Client: The target is the iron-sulfur cluster assembly protein CyaY from Alteromonadales.

Target sequence: MALDHSQYHQLADAVLDHITATIDDADLDLDYEQAGNVLELECADDSQIIINKQEAMNQIWVATKFGGFHFSYEEGEWKDDRSGVELYGFLAEAITKQGGEVIRF

Starting nanobody, numbered sequentially: QWQLVESGGGLVQAGGSLRLSCTASGFTSGPIQTAWYRQTAGNEREWVAFIDEDDRTAYAKSVKGRFTISRDNAKNTVYLQMNSLKPEDTAVYYCATAGIDSSRLLRQHWGQGTPVTVSS

The two are predicted to dock like this:
Amino acid sequence: MALDHSQYHQLADAVLDHITATIDDADLDLDYEQAGNVLELECADDSQIIINKQEAMNQIWVATKFGGFHFSYEEGEWKDDRSGVELYGFLAEAITKQGGEVIRF
Amino acid sequence: QWQLVESGGGLVQAGGSLRLSCTASGFTSGPIQTAWYRQTAGNEREWVAFIDEDDRTAYAKSVKGRFTISRDNAKNTVYLQMNSLKPEDTAVYYCATAGIDSSRLLRQHWGQGTPVTVSS
């Protein structure tokens, strides 16, 4: 199922917007910077989680201390194309493992 | 503390080839993700190619079939082989690498850029 350019950006931007809005509403030691297609999260220990929009693949790529993950949109969810893990649950777990903060997206 | 050094840029005639290198030092393990971007004056940086720690790659439509990204973990180096170069490939090329540095933190780092000029 191929997304066109407009559909991809609408869906992927909604993910990045939800992540930043959730962080803004939480009182956590977790910061972010966004520049275009890249969202950098900064954890309490100053480590980062790097979230990239990858339009060429219709994916969202995420780099963590535990490796790189590639999420595709499937039936209302973003799932890693190897493990099938859902993006928001994965990201919440990665944030806790890297920086110790507990967050729910 | 750690550095990301780009090299291999220069002047080349249309149809020619160049190989760019992006070498990292200060990582305690290999890079998790490396991407190449390029930028012309007055424009935003344009993504070009991407490689992850499992050698999965992706390319921008404008370079697919002409450019190849690859990695040598023993040298902590990512390469961009640019073949069949066109004048529109003229830009400053930047690499960006996410990896675990000597402080054991995952960090994204950018190189200073290497200029490429393709003459017609």

Consultant: All structures and binding outcomes here are computed predictions, not measurements.

Client: How does L106F/Q108L affect the thermodynamic favourability of binding?

Consultant: It is predicted to go up, making this the best design so far. In CDR3, F106 keeps the backbone hydrogen bond to target Q48 and reaches target I50 and A63, while L108 retains the glutamine's contacts. Some CDR1 and CDR2 contacts go, but better nonpolar coverage may outweigh that.

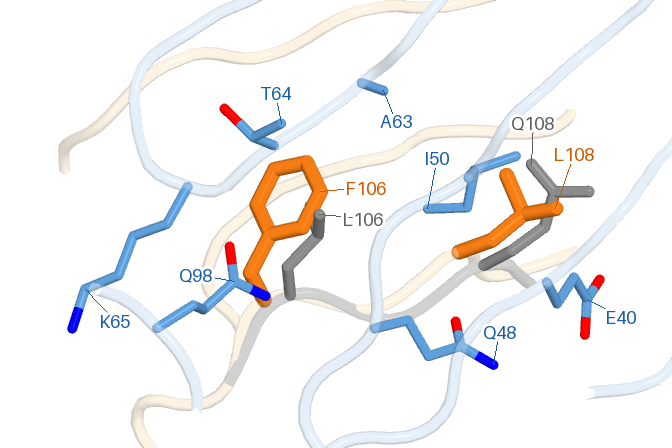
L106F/Q108L near target Q48, I50 and A63, with old side chains gray, new ones orange and target residues blue. Each close-up shows one of several predicted models, with close polar atoms joined by dashes; the text counts only contacts that most of the models share.

Client: Does Q33R/F50P/R107S/L108I make the binder stick better?

Consultant: No, predicted binding is far worse. R33 in CDR1 gains a hydrogen bond to target N52, and I108 keeps the leucine's contacts. However, CDR3 loses R107's salt bridge to target E42, and proline in CDR2 gives up F50's contact with target H70.

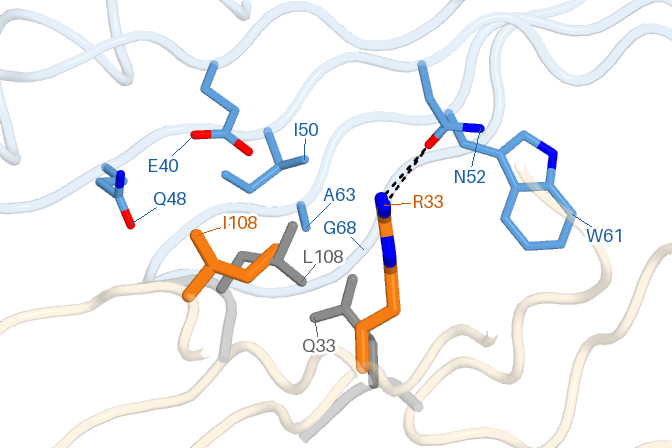
Q33R and L108I beside target Q48, I50 and N52.

Client: Rate S29G/D55G/I100V/S103G as positive, negative or null for affinity.

Consultant: Strongly negative in the predictions, with no reliable bound arrangement. Of the replaced residues, only I100 in CDR3 has a steady partner, target K65, so contacts explain little. A new glycine in each CDR may make the loops too flexible.

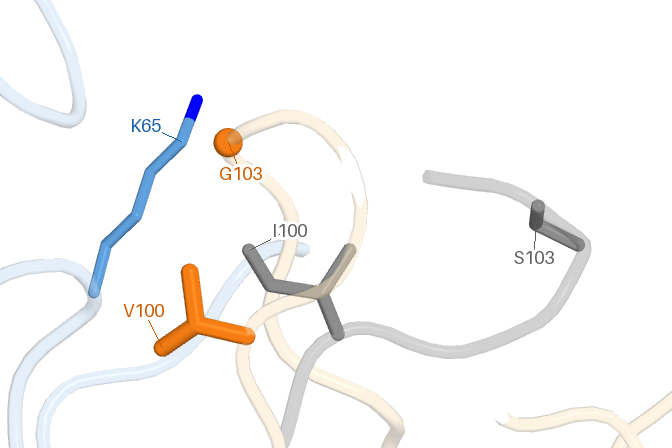
I100V and S103G near target K65, overlaid on the earlier design's pose.

Client: Does Q33W/R107A hurt binding?

Consultant: Yes, it is predicted to hurt badly. W33 rests against target A63, but alanine cannot reproduce R107's salt bridge to target E42 or its hydrogen bond to the target's D46 backbone. That acidic patch probably favors a positive charge, although the tryptophan may share the blame.

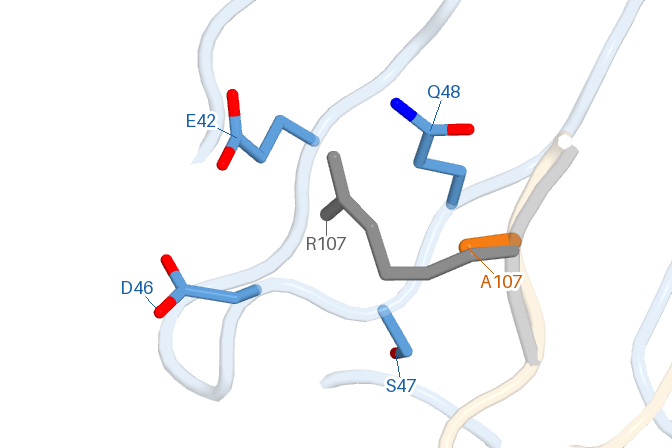
R107A beside target E42, D46 and Q48.

Client: How's binding affected by F106D/R107N?

Consultant: Very negatively, by prediction, and the binder cannot be placed with confidence. The swaps remove both the ring lying against target I50 and A63 and the charge paired with target E42. Aspartate also brings negative charge toward an already acidic region.

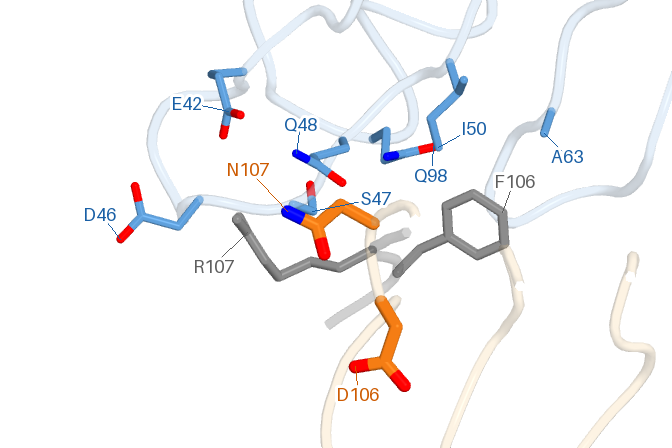
F106D/R107N overlaid on the earlier design's pose, near target E42, Q48 and I50.

Client: Does R107L/L108N reduce affinity for the target?

Consultant: Yes, computed affinity drops sharply. No dependable pose emerges, so the new contacts are unknown. Chemically, leucine cannot form a salt bridge with target E42, and asparagine is a less natural partner for the target's nonpolar I50.

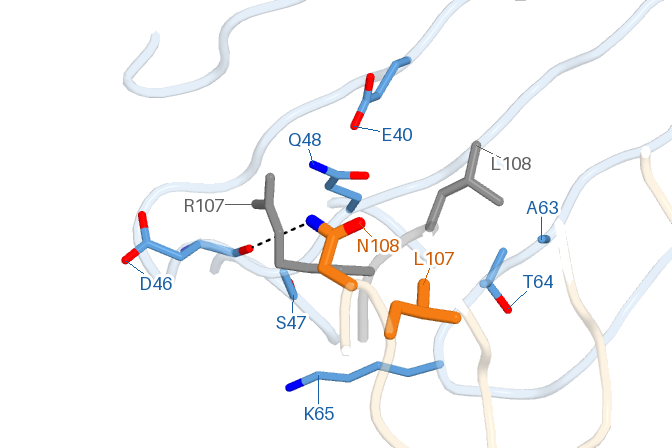
R107L/L108N with target D46, S47 and Q48.

Client: What does F50S/I100F/F106S/R107L do to the favourability of binding?

Consultant: It is predicted to fall steeply, leaving the binder's placement uncertain. Serines replace the rings that cover target W61 and H70 from CDR2 and target I50 and A63 from CDR3. Target E42's partner goes too, and the effect of I100F cannot be separated out.

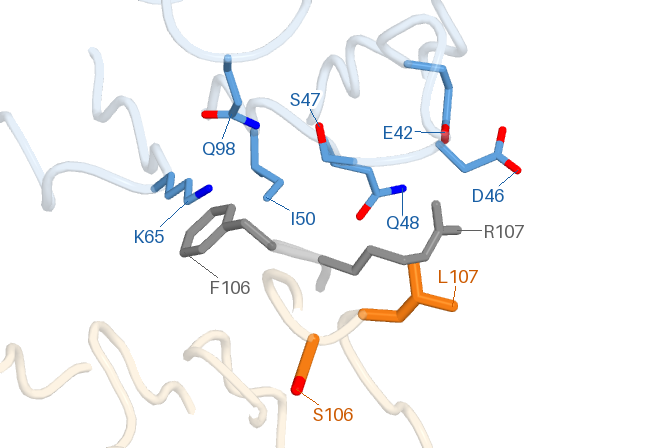
F106S and R107L overlaid on the earlier design's pose, beside target E42, Q48 and I50.

Client: Would D54I/R56D give the binder a better grip?

Consultant: No, modelled binding is worse. In CDR2, D54 pairs with target R82 and R56 with target D81, a complementary arrangement of charges. The new D56 takes over the bridge to target R82, but the link to target D81 and the arginine's packing against target H70 disappear.

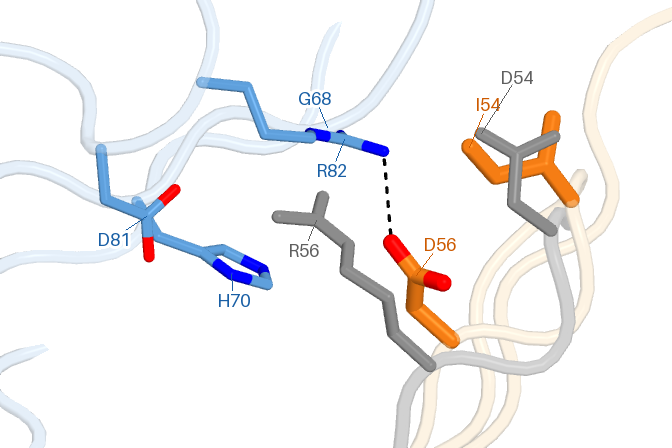
D54I/R56D facing target H70, D81 and R82.

Client: Is R56S/L105K positive, negative or null for affinity?

Consultant: Negative, the predictions suggest. K105 in CDR3 adds a salt bridge to target D45, where leucine only packs. Serine, though, keeps none of R56's contacts with target G68, H70, D81 and R82, a loss that plausibly outweighs the new bridge.

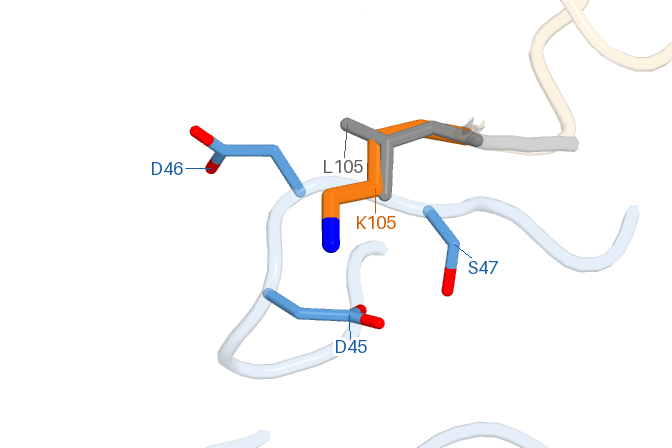
L105K beside target D45, D46 and S47.

Client: Is P31Y/F106H harmful to binding?

Consultant: Yes, the predicted harm is large. Tyrosine in CDR1 loses P31's contact with target G67, and H106 only grazes the target, without the backbone bond to its Q48. The neighbouring R107 loses its bridge to target E42, suggesting that this stretch of CDR3 is unseated.

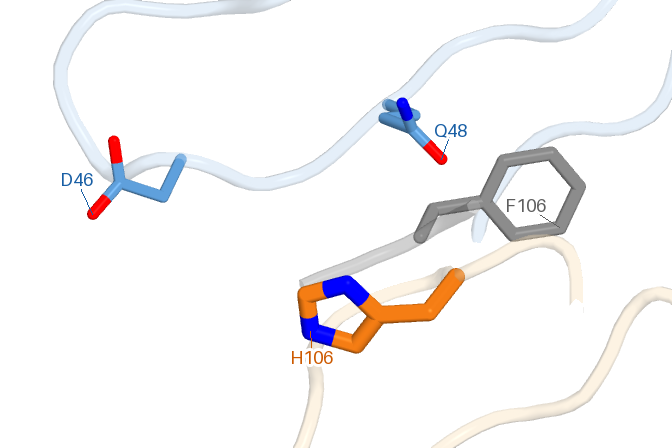
F106H near target D46 and Q48, with the old binder overlaid on the new pose.

Client: How does binding respond to S29G/D52S/G99A/R104G?

Consultant: Positively, in the predictions, and this becomes the best design so far. None of the old residues has a steady contact. Now S52 in CDR2 brushes target W61 and H70, and G104 in CDR3 brushes target K65. The benefit may be indirect: although some packing elsewhere goes, binder I32 regains target A63 and G67, and binder Q33 hydrogen-bonds to target N52.

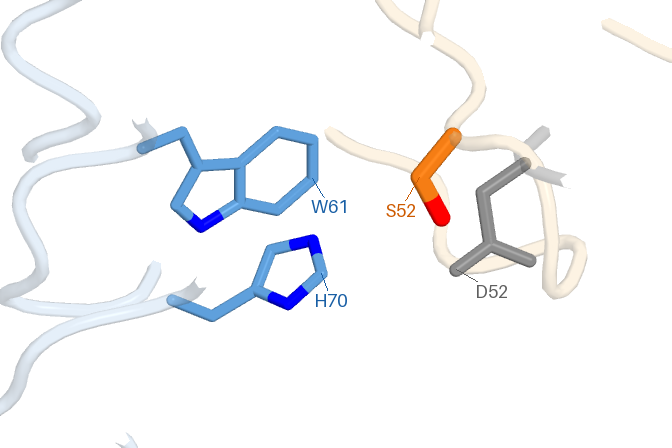
D52S beside target W61 and H70.

Client: Does I32M/G104Y lower affinity?

Consultant: Yes, predicted affinity decreases. Neither new residue holds a steady contact, so CDR1 loses I32's packing against target A63 and G67 while the tyrosine offers nothing in return. The bond from binder Q33 to target N52 also goes.

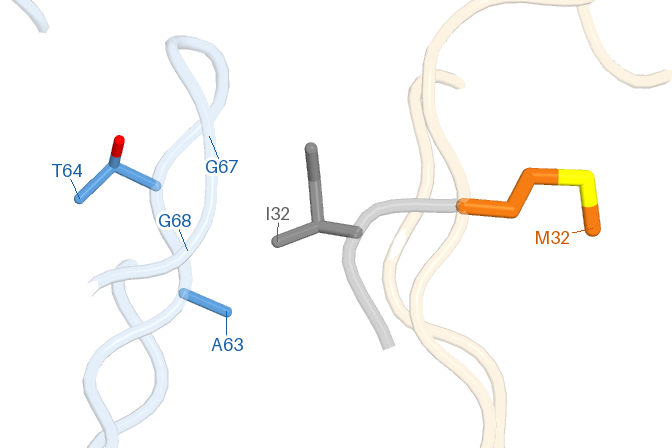
I32M near target A63 and G67.

Client: How does the favourability of binding change with E53Y/R107S?

Consultant: It is computed to go far down, with no trustworthy pose. The swaps remove the CDR2 glutamate that hydrogen-bonds to the target's G68 backbone and the arginine that pairs with target E42. This fits the other R107 replacements, though either swap could contribute.

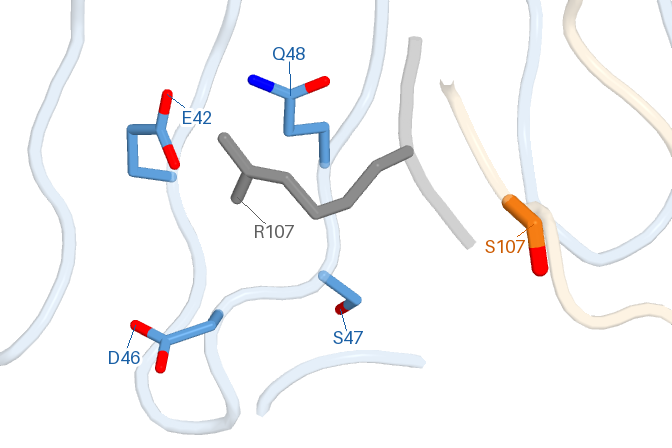
R107S overlaid on the earlier design's pose, near target E42, D46 and Q48.

Client: Does the binder hold on better with D54W/A98L?

Consultant: No, it is expected to bind far worse. W54 lies against target G68, H70 and R82 but forfeits the salt bridge, while L98 in CDR3 presses on target I50 and A63. Binder I32 loses its packing and Q33 its hydrogen bond, so the added bulk may displace CDR1.

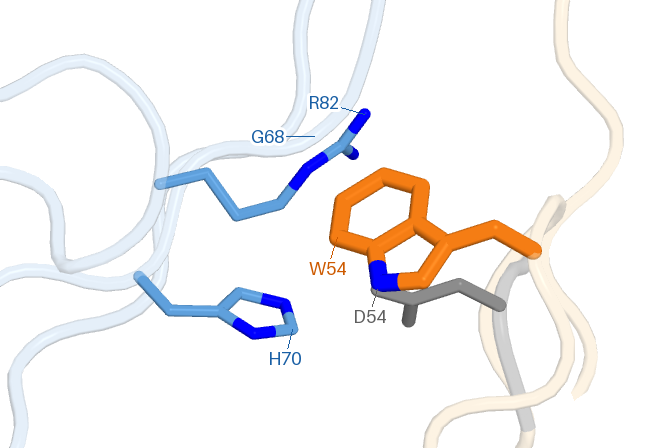
D54W beside target G68, H70 and R82.

Client: How would you rate I32T/R56G for affinity?

Consultant: Negative, by prediction. T32 preserves the isoleucine's contacts with target A63 and G67. Glycine loses R56's packing against target W61 and H70 and its bridge to target D81, making that swap the likelier cause.

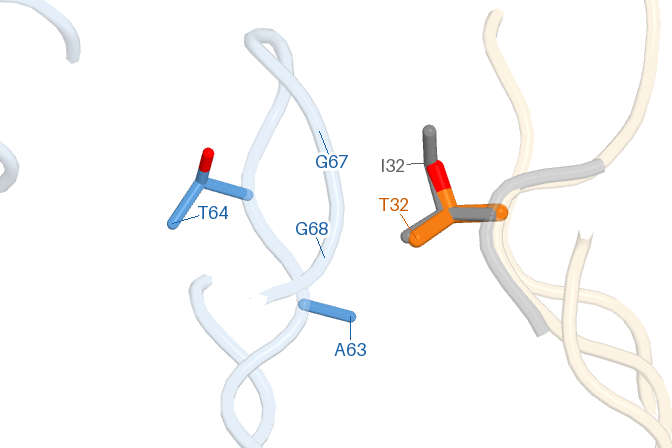
I32T near target A63 and G67.

Client: Does T28I/I100T hurt binding?

Consultant: No, it is predicted to help, and this variant is now the best design so far. Position 28 in CDR1 has no steady contact before or after. T100 touches target K65 more lightly than isoleucine does, while the binder's G104 backbone gains a hydrogen bond to that lysine. That bond may explain the gain, but neither swap is tried alone.

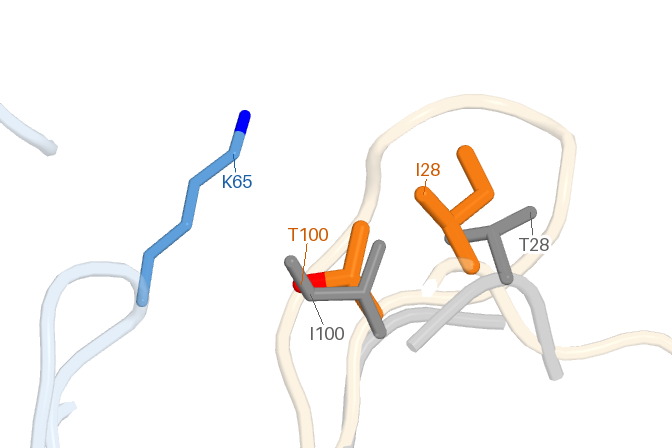
T28I/I100T with target K65.

Client: How's binding affected by Q33D/E53T?

Consultant: Negatively, as modelled. Aspartate loses Q33's hydrogen bond to target N52 and its packing against target A63, and threonine loses E53's bond to the target's G68 backbone. Both shorter side chains may simply fail to reach.

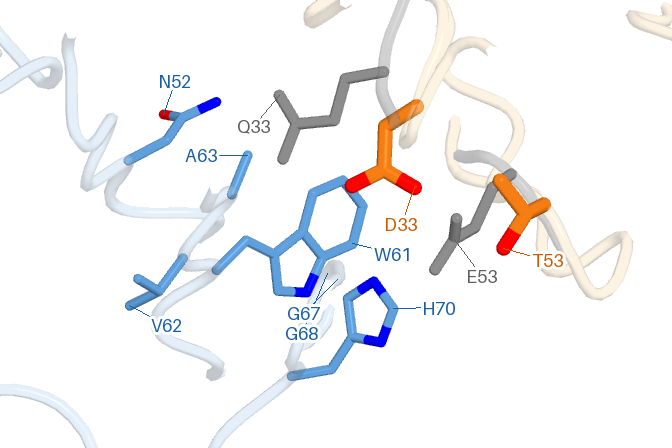
Q33D/E53T near target N52, A63 and G68.

Client: Does R56V/T57Y/L105H/F106T reduce affinity?

Consultant: Yes, expected affinity falls greatly. V56 still meets target W61 and H70 but cannot pair with target D81, and Y57 only skims target M57, as threonine does. H105 gains a bond to the target's D45 backbone. T106 keeps its backbone bond yet loses the ring's packing against target Q48, A63 and T64.

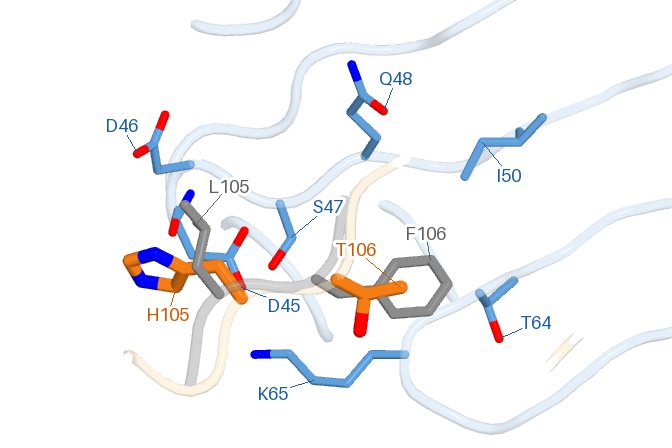
L105H and F106T beside target D45, Q48 and K65.

Client: Which way does F50R/D54L/R56S/F106S move the favourability of binding?

Consultant: Far down, according to the predictions. R50 adds a hydrogen bond to target N52, but the CDR2 salt bridges to target D81 and R82 vanish. S106 retains the backbone bond to target Q48 while losing most of the ring's packing, suggesting that backbone pairing alone is not enough.

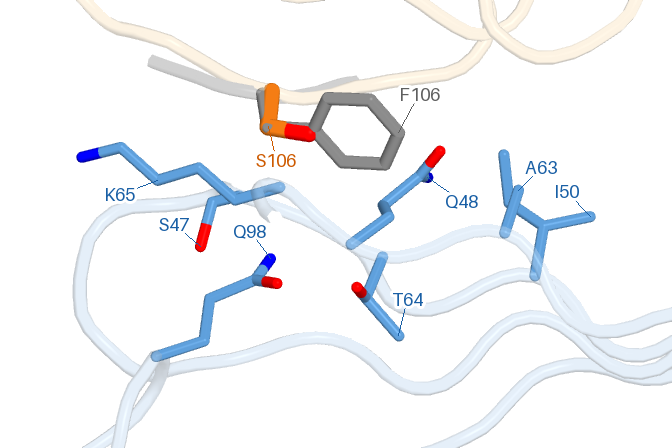
F106S near target Q48, A63, T64 and K65.

Client: Which design comes out best overall?

Consultant: The one combining L106F/Q108L, S29G/D52S/G99A/R104G and T28I/I100T. It is predicted to bind far better than the starting nanobody, and its interface is modelled with confidence.

Final sequence: QWQLVESGGGLVQAGGSLRLSCTASGFIGGPIQTAWYRQTAGNEREWVAFISEDDRTAYAKSVKGRFTISRDNAKNTVYLQMNSLKPEDTAVYYCATAATDSSGLFRLHWGQGTPVTVSS

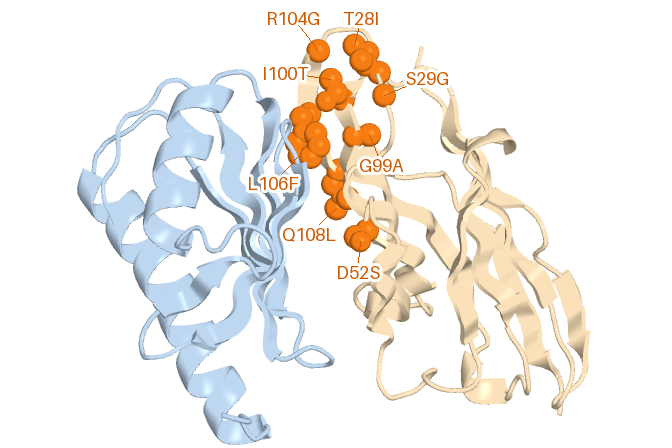
The whole final complex, with the target pale blue, the binder pale orange and side chains that differ from the start as orange spheres.

Client: What does this target want from a binder?

Consultant: The predictions favor a CDR3 whose backbone hydrogen-bonds to target Q48 and K65. Its side chains work best with phenylalanine at 106 over target A63 and T64, arginine at 107 for target E42, and leucine at 108 against target I50.

In CDR2, they favor aromatic F50 against target W61, E53 reaching the target's G68 backbone, and complementary charges: D54 for target R82 and R56 for target D81. In CDR1, they favor I32 against target A63 and G67, with Q33 bonded to target N52. Smaller residues at binder positions 52, 100 and 104 accompany the gains.

They disfavor replacing binder R107 or R56, putting a polar residue at 106, adding bulk at 54 and 98 together, or gaining a new contact at the cost of an established salt bridge. Because every variant carries several swaps, these preferences for individual positions remain inferences.